Q: The target is a MarR family winged helix-turn-helix transcriptional regulator from Hyphomicrobiales, and the binder is an 80-residue minibinder.

Target: MSERSLNDYLAYVVAQTHRKLHGDLERELQAEGVSVEQWRMLEVLSGRNGLSMGEIADLVLMNHPALTKMTDRMVARGLVHRLPDPQDQRRVLVTITKLGFELFERVRERVEEQNSALEERLGHKGSADLRKLLGSVINLGEAGR

Starting design: MSIKSLSKEERLKRFIEDVVEIIYDFLKVAGGKPSEESIKELKEHAKEIGAEYFGISPEEAEKAFKEAYKRALELLKEKQ

Structure prediction before any mutation:
């Protein structure tokens, strides 16, 4: 019987893929002084009236303690604000500032170029197939899916 | 660069600009006339921001809040 190595496990290959793509994007964003997670936060806040910390954590794929620290740094940079939720005073919303939106816009083109370069290397069919397969894995275990 | 390294005049100017944005976003989320309790809490939030990040006294922050609220209302009307 052939022994499986780590590279034979799909979860490990996905982890390696994440490390590669995330690392490449981090290096590209370094010149802008923005991490990948910070850019994701600016992106999800762009054009919105504000999101709770829980909503942001789900969207940017971060745990709450890490998100709190990152949000504190972004507030200190003037990229986002915290404000009380006018409809539930026990909740705090996070909003993007004018400066944050300008940074988002400046970085957006670079992120899109990096994504396009990856799609070109895979080919249009390869990229579409990969998205579909990854989507299927992400949705495993949902009723009626 | 730290905002607290700026002159008092520059800190106050930047504080007012940030508070205008905060109030504008607050009013957009409210979607209608916010409660007096919500406005009071927003004012206290602005005072906290002023003290923590800008070195602005509570009295200065309250004065700035009144002006910023008026400006945020004007912005909301212009963008509707």
């Amino acid at each position: 019987m052939s022994e499986r190595s780590l590279n034979d496990y799909l979860a490990y290959v996905v982890a390696q893929t994440h490390r590669k793509l995330h690392g490449d994007l981090e290096r590209e964003l370094q010149a802008e002084g923005v991490s990948v997670e910070q850019w994701r936060m600016l992106e999800v806040l762009s054009g919105r009236n504000g999101l709770s910390m829980g909503e942001i954590a789900d969207l940017v794929l971060m745990n709450h303690p890490a998100l709190t620290k990152m949000t504190d740094r972004m507030v200190a940079r003037g990229l986002v604000h915290r404000l009380p939720d006018p409809q539930d005073q026990r909740r705090v919303l996070v909003t993007i500032t004018k400066l944050g939106f300008e940074l988002f816009e400046r970085v957006r083109e670079r992120v899109e170029e990096q994504n396009s370069a990856l799609e070109e290397r895979l080919g249009h069919k390869g990229s579409a197939d990969l998205r579909k397969l990854l989507g299927s894995v992400i949705n495993l275990g949902e009723a009626g899916r | 660069m730290s905002i607290k390294s700026l002159s008092k005049e520059e800190r106050l100017k930047r504080f007012i600009e940030d508070v205008v944005e905060i109030i504008y976003d607050f009013l957009k989320v409210a979607g209608g006339k916010p409660s007096e309790e919500s406005i009071k809490e927003l004012k206290e939030h602005a005072k906290e921001i002023g003290a923590e990040y800008f070195g602005i006294s509570p009295e200065e922050a309250e004065k700035a809040f009144k002006e910023a609220y008026k400006r945020a209302l004007e912005l909301l009307k212009e963008k509707q």

How does the binder sit?

A: The structures and binding changes here are all computed predictions, not measurements. Two binder helices cover the target's strand from His81 to Pro84 and the following loop. On helix 1, Asp18, Glu21 and Ile22 meet target His81, while Phe26, Val29 and Ala30 surround target Pro86. On helix 2, Leu42 and His45 rest on target Pro84, and Tyr53 reaches Val75 in a target helix.

Q: What about the binder swaps I3F and E41R? Ile3, in a loop, has no steady contact, and Glu41, on helix 2, grazes target Pro84 and Gln89.

A: This mutant is predicted to bind far more tightly and becomes the current lead. Arg41 lies against target Gln89 and hydrogen-bonds to its backbone. Arginine can donate to a backbone carbonyl where glutamate cannot, a plausible explanation since Phe3 makes no lasting contact, though neither swap is tested alone.

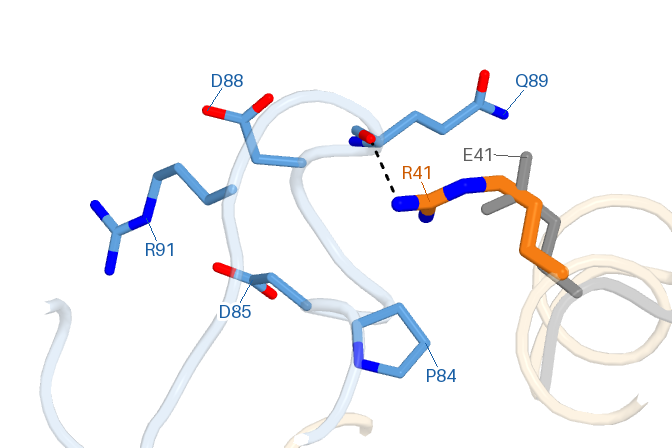
E41R near target Pro84, Gln89 and Arg91, with the old side chain gray, the new one orange and target residues blue. Only one of the repeated predictions is pictured each time, with dashes for its possible hydrogen bonds; some don't hold up in repeat predictions, and the text doesn't count them.

Q: And adding I22M, V29L, I39V and H45M? Ile22 touches target His81, Val29 meets target Asn49, Pro86, Gln87 and Leu93, and Ile39 has no steady partner. His45 spans target Arg82 to Pro84, with a backbone hydrogen bond.

A: It ranks higher, so all four swaps carry forward. Met22 adds target Leu83, and Met45 gives up the hydrogen bond but reaches target Val92. Leu29 loses a backbone bond to target Gln87, Asp25 leaves target Thr95, and Val39 stays clear. Broader nonpolar packing may outweigh the lost bonds.

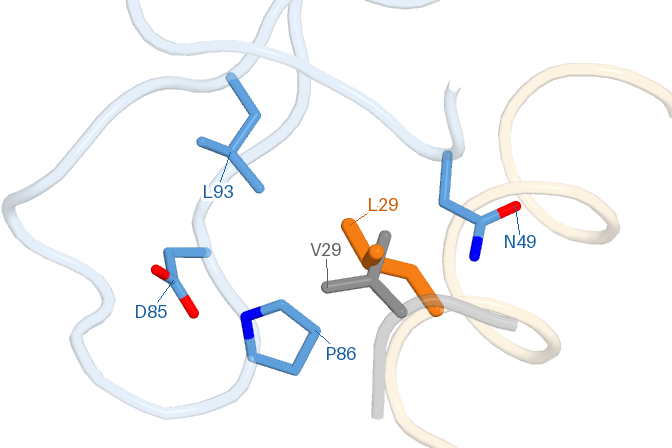
V29L beside target Asn49, Pro86 and Leu93.

Q: What do L29M and S38M do? Leu29 rests on target Asn49, Pro86 and Leu93, and Ser38, on helix 2, on target Pro86 and Gln89.

A: Predicted binding is far weaker. Met29 adds target Leu83, and Met38 shifts from target Pro86 to Pro84. These contacts don't explain the drop.

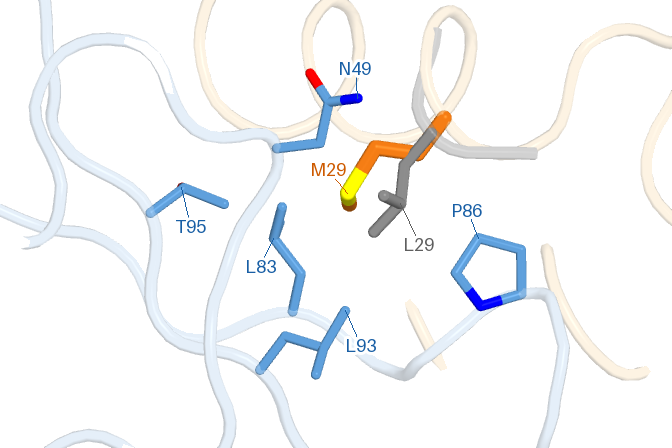
L29M among target Asn49, Leu83, Pro86 and Leu93.

Q: Suppose S38M comes with I49F instead? Ile49, on helix 2, has no regular target contact.

A: That pair is predicted to be helpful and joins the current lead. Met38 spans target Pro84, Pro86 and Gln89, while Phe49 reaches target Val75, probably extending the hydrophobic contact. This casts suspicion on L29M in the previous mutant, without isolating S38M.

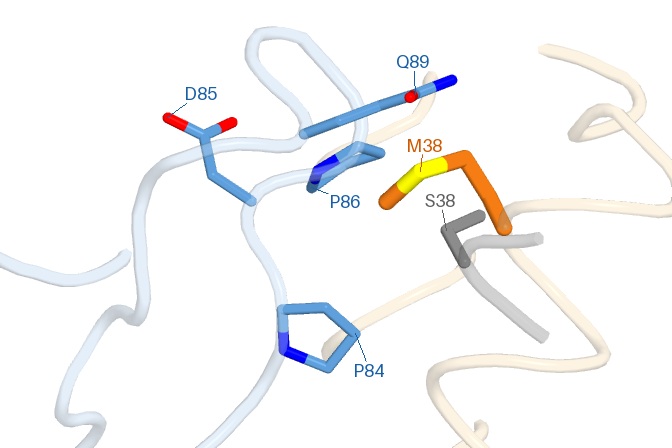
S38M beside target Pro84, Pro86 and Gln89.

Q: How about S2D and G31N, at loop positions off the interface?

A: The mutant ranks about level, and the current lead stays. Neither new residue engages the target, which probably explains it.

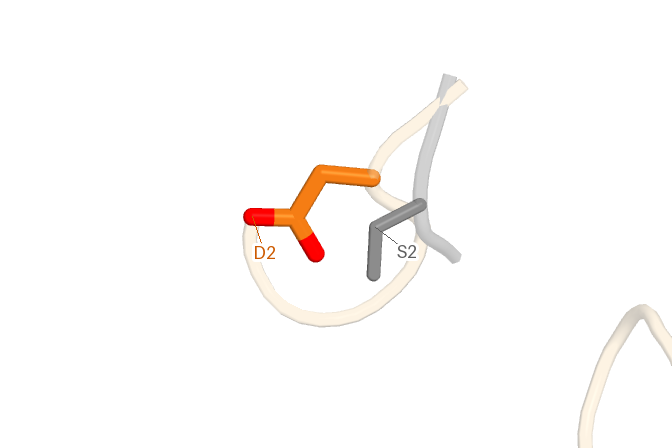
S2D, with no target residue close enough to draw.

Q: And S2D with E37K? Glu37, on helix 2, only brushes target Gln89.

A: These are predicted to be harmless, but bring no gain and aren't kept. Lys37 settles against target Gln89, apparently a contact of little value.

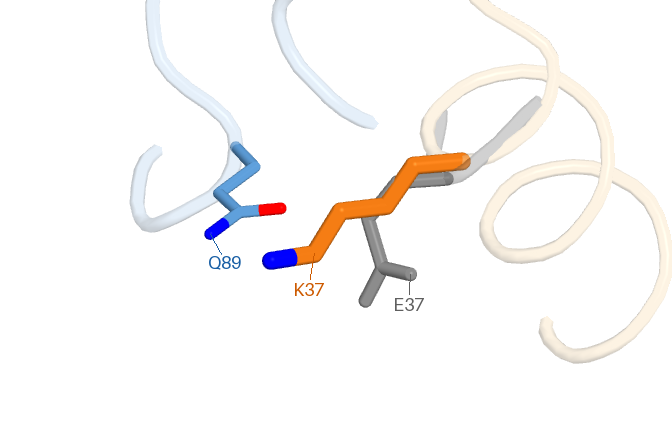
E37K next to target Gln89.

Q: What happens with M22V and Y53S? Met22 lies on target His81 and Leu83, and Tyr53 on target Val75 and Ala76.

A: The mutant is predicted to bind more weakly. Val22 keeps both partners, but Ser53 loses touch with the target helix. Losing the ring is a likely cost, though the shorter valine may contribute.

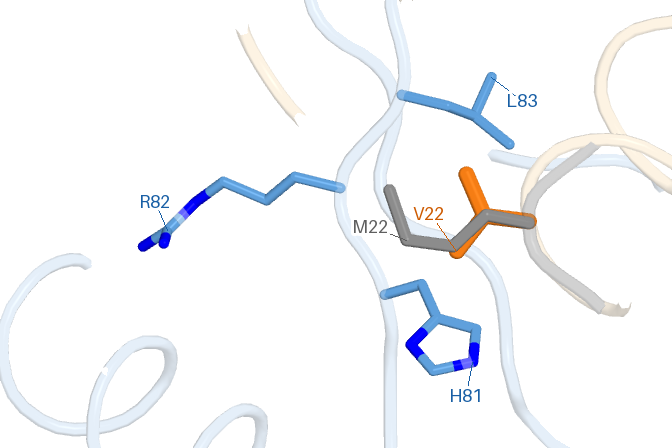
M22V beside target His81, Arg82 and Leu83.

Q: What of E21Y and L29V? Glu21 touches target His81 and Thr97 and bonds to the backbone of target Lys98. Leu29 now meets target Asn49 and Pro86.

A: They rank far lower. Tyr21 merely skims target His81, whereas Val29 keeps its partners and adds target Leu93. That suggests the loss lies with Glu21, whose carboxylate suits a backbone amide.

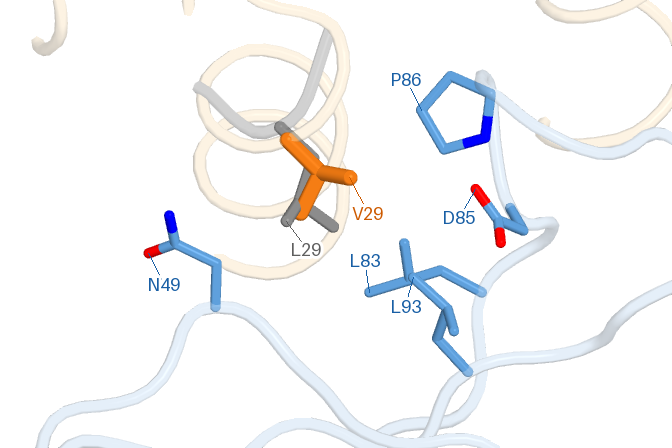
L29V near target Asn49, Pro86 and Leu93.

Q: And E37F with Y53L, changing the glutamate by target Gln89 and the tyrosine on target Val75 and Ala76?

A: Together they are predicted to be very harmful. Phe37 leans on target Gln89, and Leu53 retains only target Val75. Less coverage of the helix may matter, but hardly explains so large a fall.

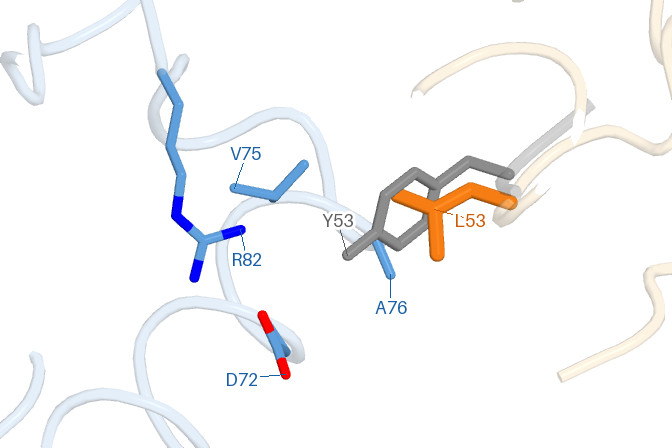
Y53L near target Asp72, Val75 and Ala76.

Q: Consider M22I, A30F, L42F and F49S. In order, the old residues touch the target at His81 and Leu83, at Pro86, at Pro84 and at Val75.

A: This mutant ranks far lower. Ile22 loses target Leu83, and Ser49 loses target Val75. The new rings gain no partners and may crowd their neighbors, since Phe26 leaves target Pro84 and Leu29 leaves target Pro86.

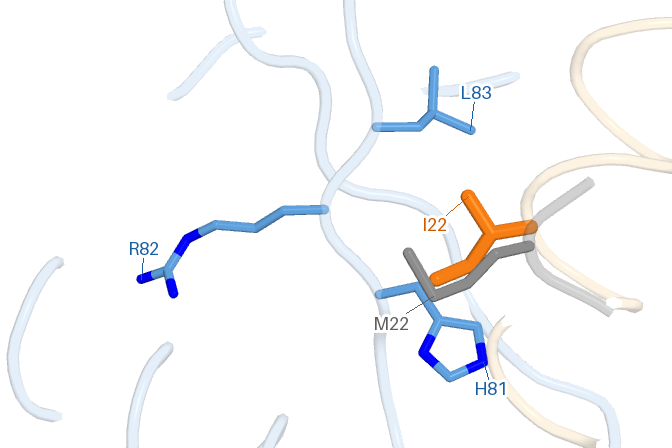
M22I alongside target His81, Arg82 and Leu83.

Q: What about M22N, M38A, L42V and M45V? Between them, the old side chains cover target His81 through Pro84, Pro86, Gln89 and Val92.

A: Binding is predicted to be far weaker, and the binder can't be placed reliably, so there are no contacts to read. Shrinking all four probably removes too much nonpolar surface.

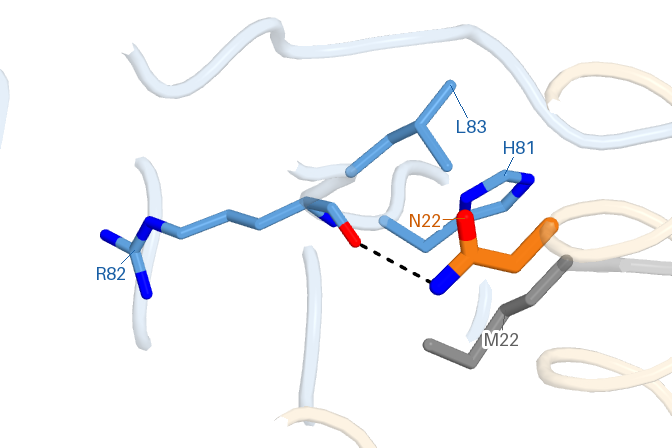
M22N with target His81, Arg82 and Leu83.

Q: And M22A, E37T, L42W and Y53I? Met22 and Leu42 sit on the target strand, Glu37 by target Gln89, and Tyr53 on the target helix.

A: The combination ranks far below the current lead. Ala22 loses target Leu83 as Trp42 gains it, Ile53 adds target Asp72, and Thr37 remains marginal. Glu21 loses its backbone bond and Phe49 leaves target Val75, suggesting that the binder shifts into a poorer fit.

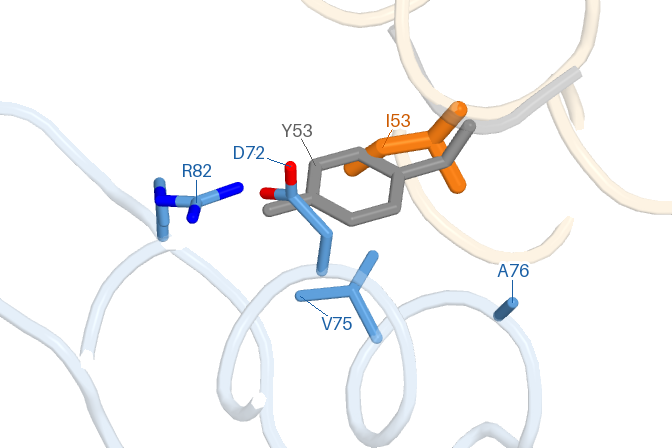
Y53I near target Asp72, Val75 and Ala76, with the old binder laid onto the new pose.

Q: How do L29H and R41V fare? Leu29 meets target Asn49 and Pro86. Arg41 now rests on target Pro84 and bonds to the backbone of target Gln89 and Arg91.

A: They are predicted to be strongly harmful. His29 gains hydrogen bonds to the backbone of target Asn49 and Gly50, but Val41 keeps only target Pro84. The new bonds seemingly can't replace arginine's hold on the loop.

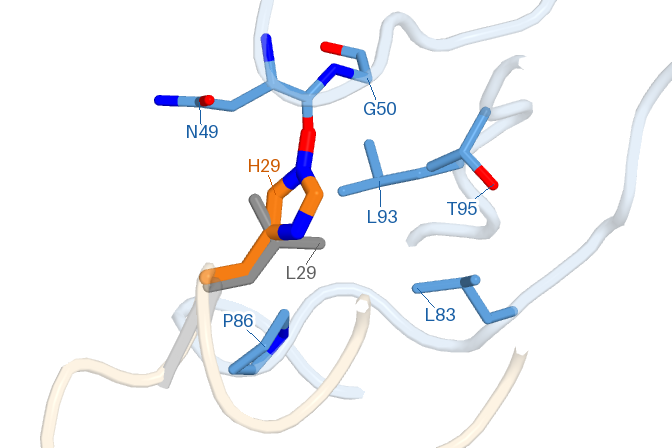
L29H beside target Asn49, Gly50 and Pro86.

Q: What about S7P, V19L, F26W and M38S? Ser7 and Val19 are off the interface. Phe26 and Met38 share target Pro84 and Pro86, and Met38 also meets target Gln89.

A: Predicted binding is about unchanged, so the current lead stands. Pro7 and Leu19 stay clear, and Ser38 just grazes target Pro86. Trp26 adds target Leu83 and a hydrogen bond to the backbone of target Pro84, so its larger ring and NH group may offset the lost methionine.

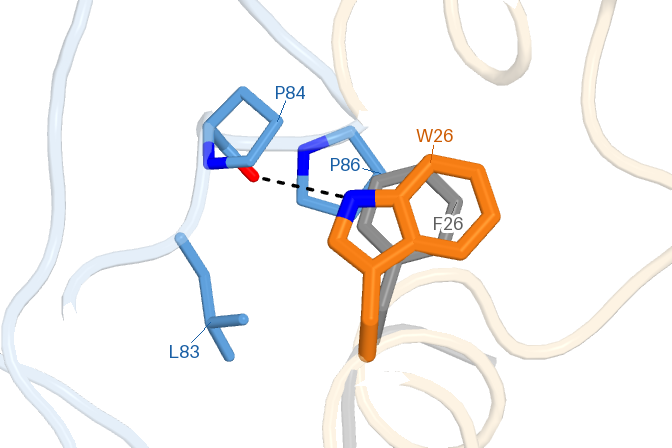
F26W against target Leu83, Pro84 and Pro86.

Q: And D18N with L29F? Asp18 lies against target His81, and Leu29 against target Asn49 and Pro86.

A: This one ranks lower. Asn18 hydrogen-bonds to target His81, and Phe29 adds target Gly50, Leu83, Leu93 and Thr95, plus a backbone bond to target Gln87. The added contacts leave the decline unexplained.

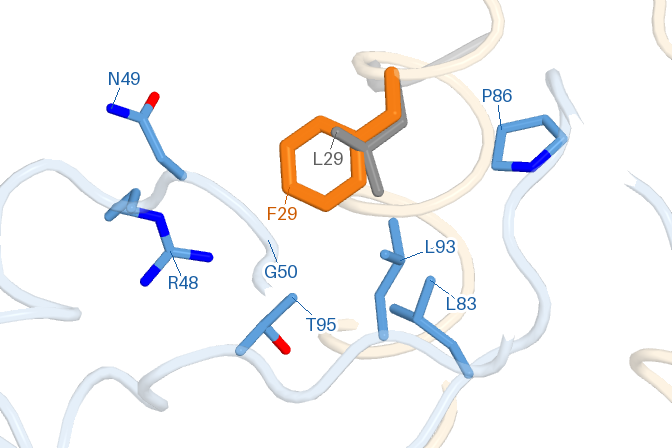
L29F among target Asn49, Gly50, Leu83, Pro86 and Thr95.

Q: What do E21D and A30S do? Glu21 reaches target His81, Thr97 and Lys98, and Ala30 touches target Pro86.

A: The prediction is weaker binding. Ser30 keeps its contact, but Asp21 retains only a glancing one with target His81. With the charge unchanged, the shorter side chain probably just falls short of the target backbone.

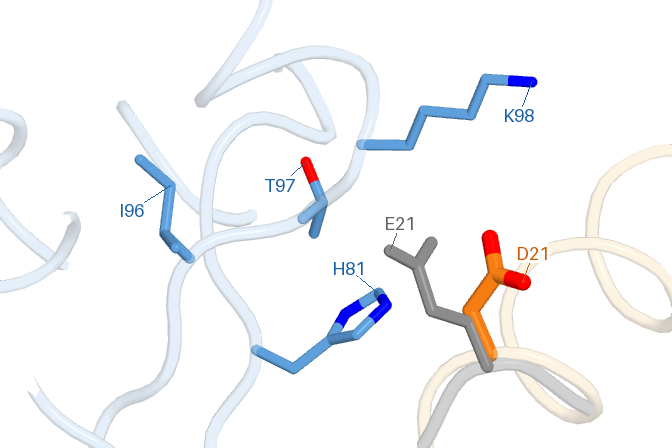
E21D near target His81, Thr97 and Lys98.

Q: How about M38I and R41M? Met38 covers target Pro84, Pro86 and Gln89, while Arg41 bonds to the target loop's backbone.

A: The mutant ranks far lower. Ile38 scarcely reaches target Gln89, and Met45 loses target Val92. Met41 touches target Pro84 and Gln89 without hydrogen bonds, suggesting that length alone can't substitute for arginine, though Ile38 may share the cost.

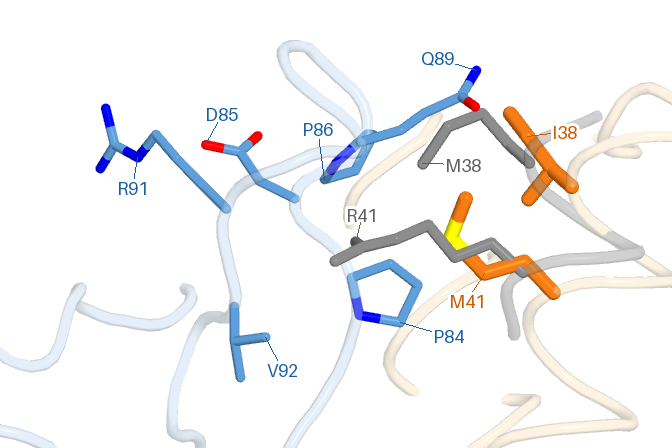
R41M and M38I beside target Pro84, Pro86, Gln89 and Arg91.

Q: And M22R with L29F, changing the methionine on target His81 and Leu83 and the leucine on target Asn49 and Pro86?

A: It is predicted to bind far more weakly. Arg22 keeps its partners and bonds to the backbone of target Arg82, Phe29 again spreads widely, and Glu21 and Asp25 form salt bridges with target Arg48. The fall exceeds that of the other L29F mutant, perhaps because a charge beside target Leu83 is costly to bury.

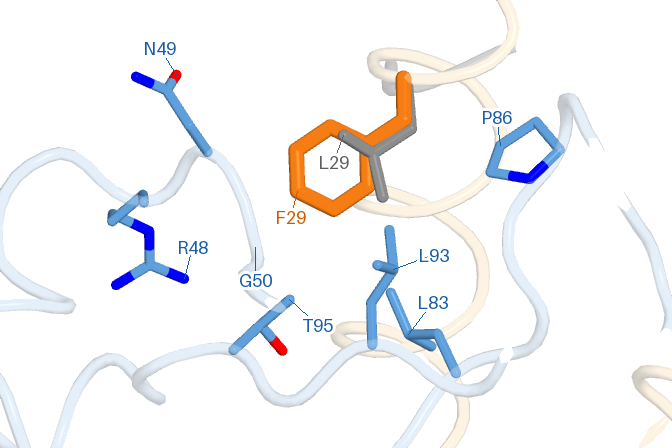
L29F near target Arg48, Asn49, Gly50 and Pro86.

Q: Which design ranks highest overall?

A: The one carrying I3F, I22M, V29L, S38M, I39V, E41R, H45M and I49F. It has a confidently modelled interface and is predicted to bind far more tightly than the start.

Final design: MSFKSLSKEERLKRFIEDVVEMIYDFLKLAGGKPSEEMVKRLKEMAKEFGAEYFGISPEEAEKAFKEAYKRALELLKEKQ

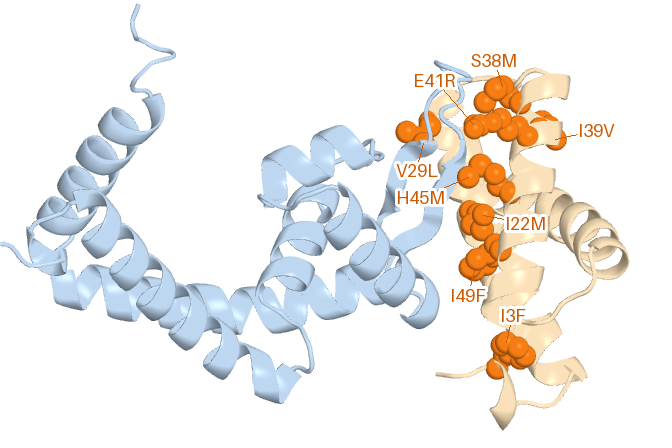
The final complex, with the target pale blue, the binder pale orange and side chains that differ from the start as orange spheres.

Q: So what does this target want from a binder?

A: The predictions favor nonpolar cover from target His81 to Pro86, supplied by binder Met22, Phe26, Leu29, Ala30, Met38, Leu42 and Met45, with aromatic Phe49 and Tyr53 on target Val75. They also favor two long polar side chains that reach the target's backbone: Glu21 to target Lys98, and Arg41 to target Gln89 and Arg91.

Because the swaps come in groups, each preference is an inference. Tryptophan at 26 appears tolerated alongside serine at 38. The predictions argue against replacing Glu21 or Arg41, shrinking or charging Met22, removing the rings at 49 and 53, or adding bulk at 29, 30 and 42, even when that creates new contacts.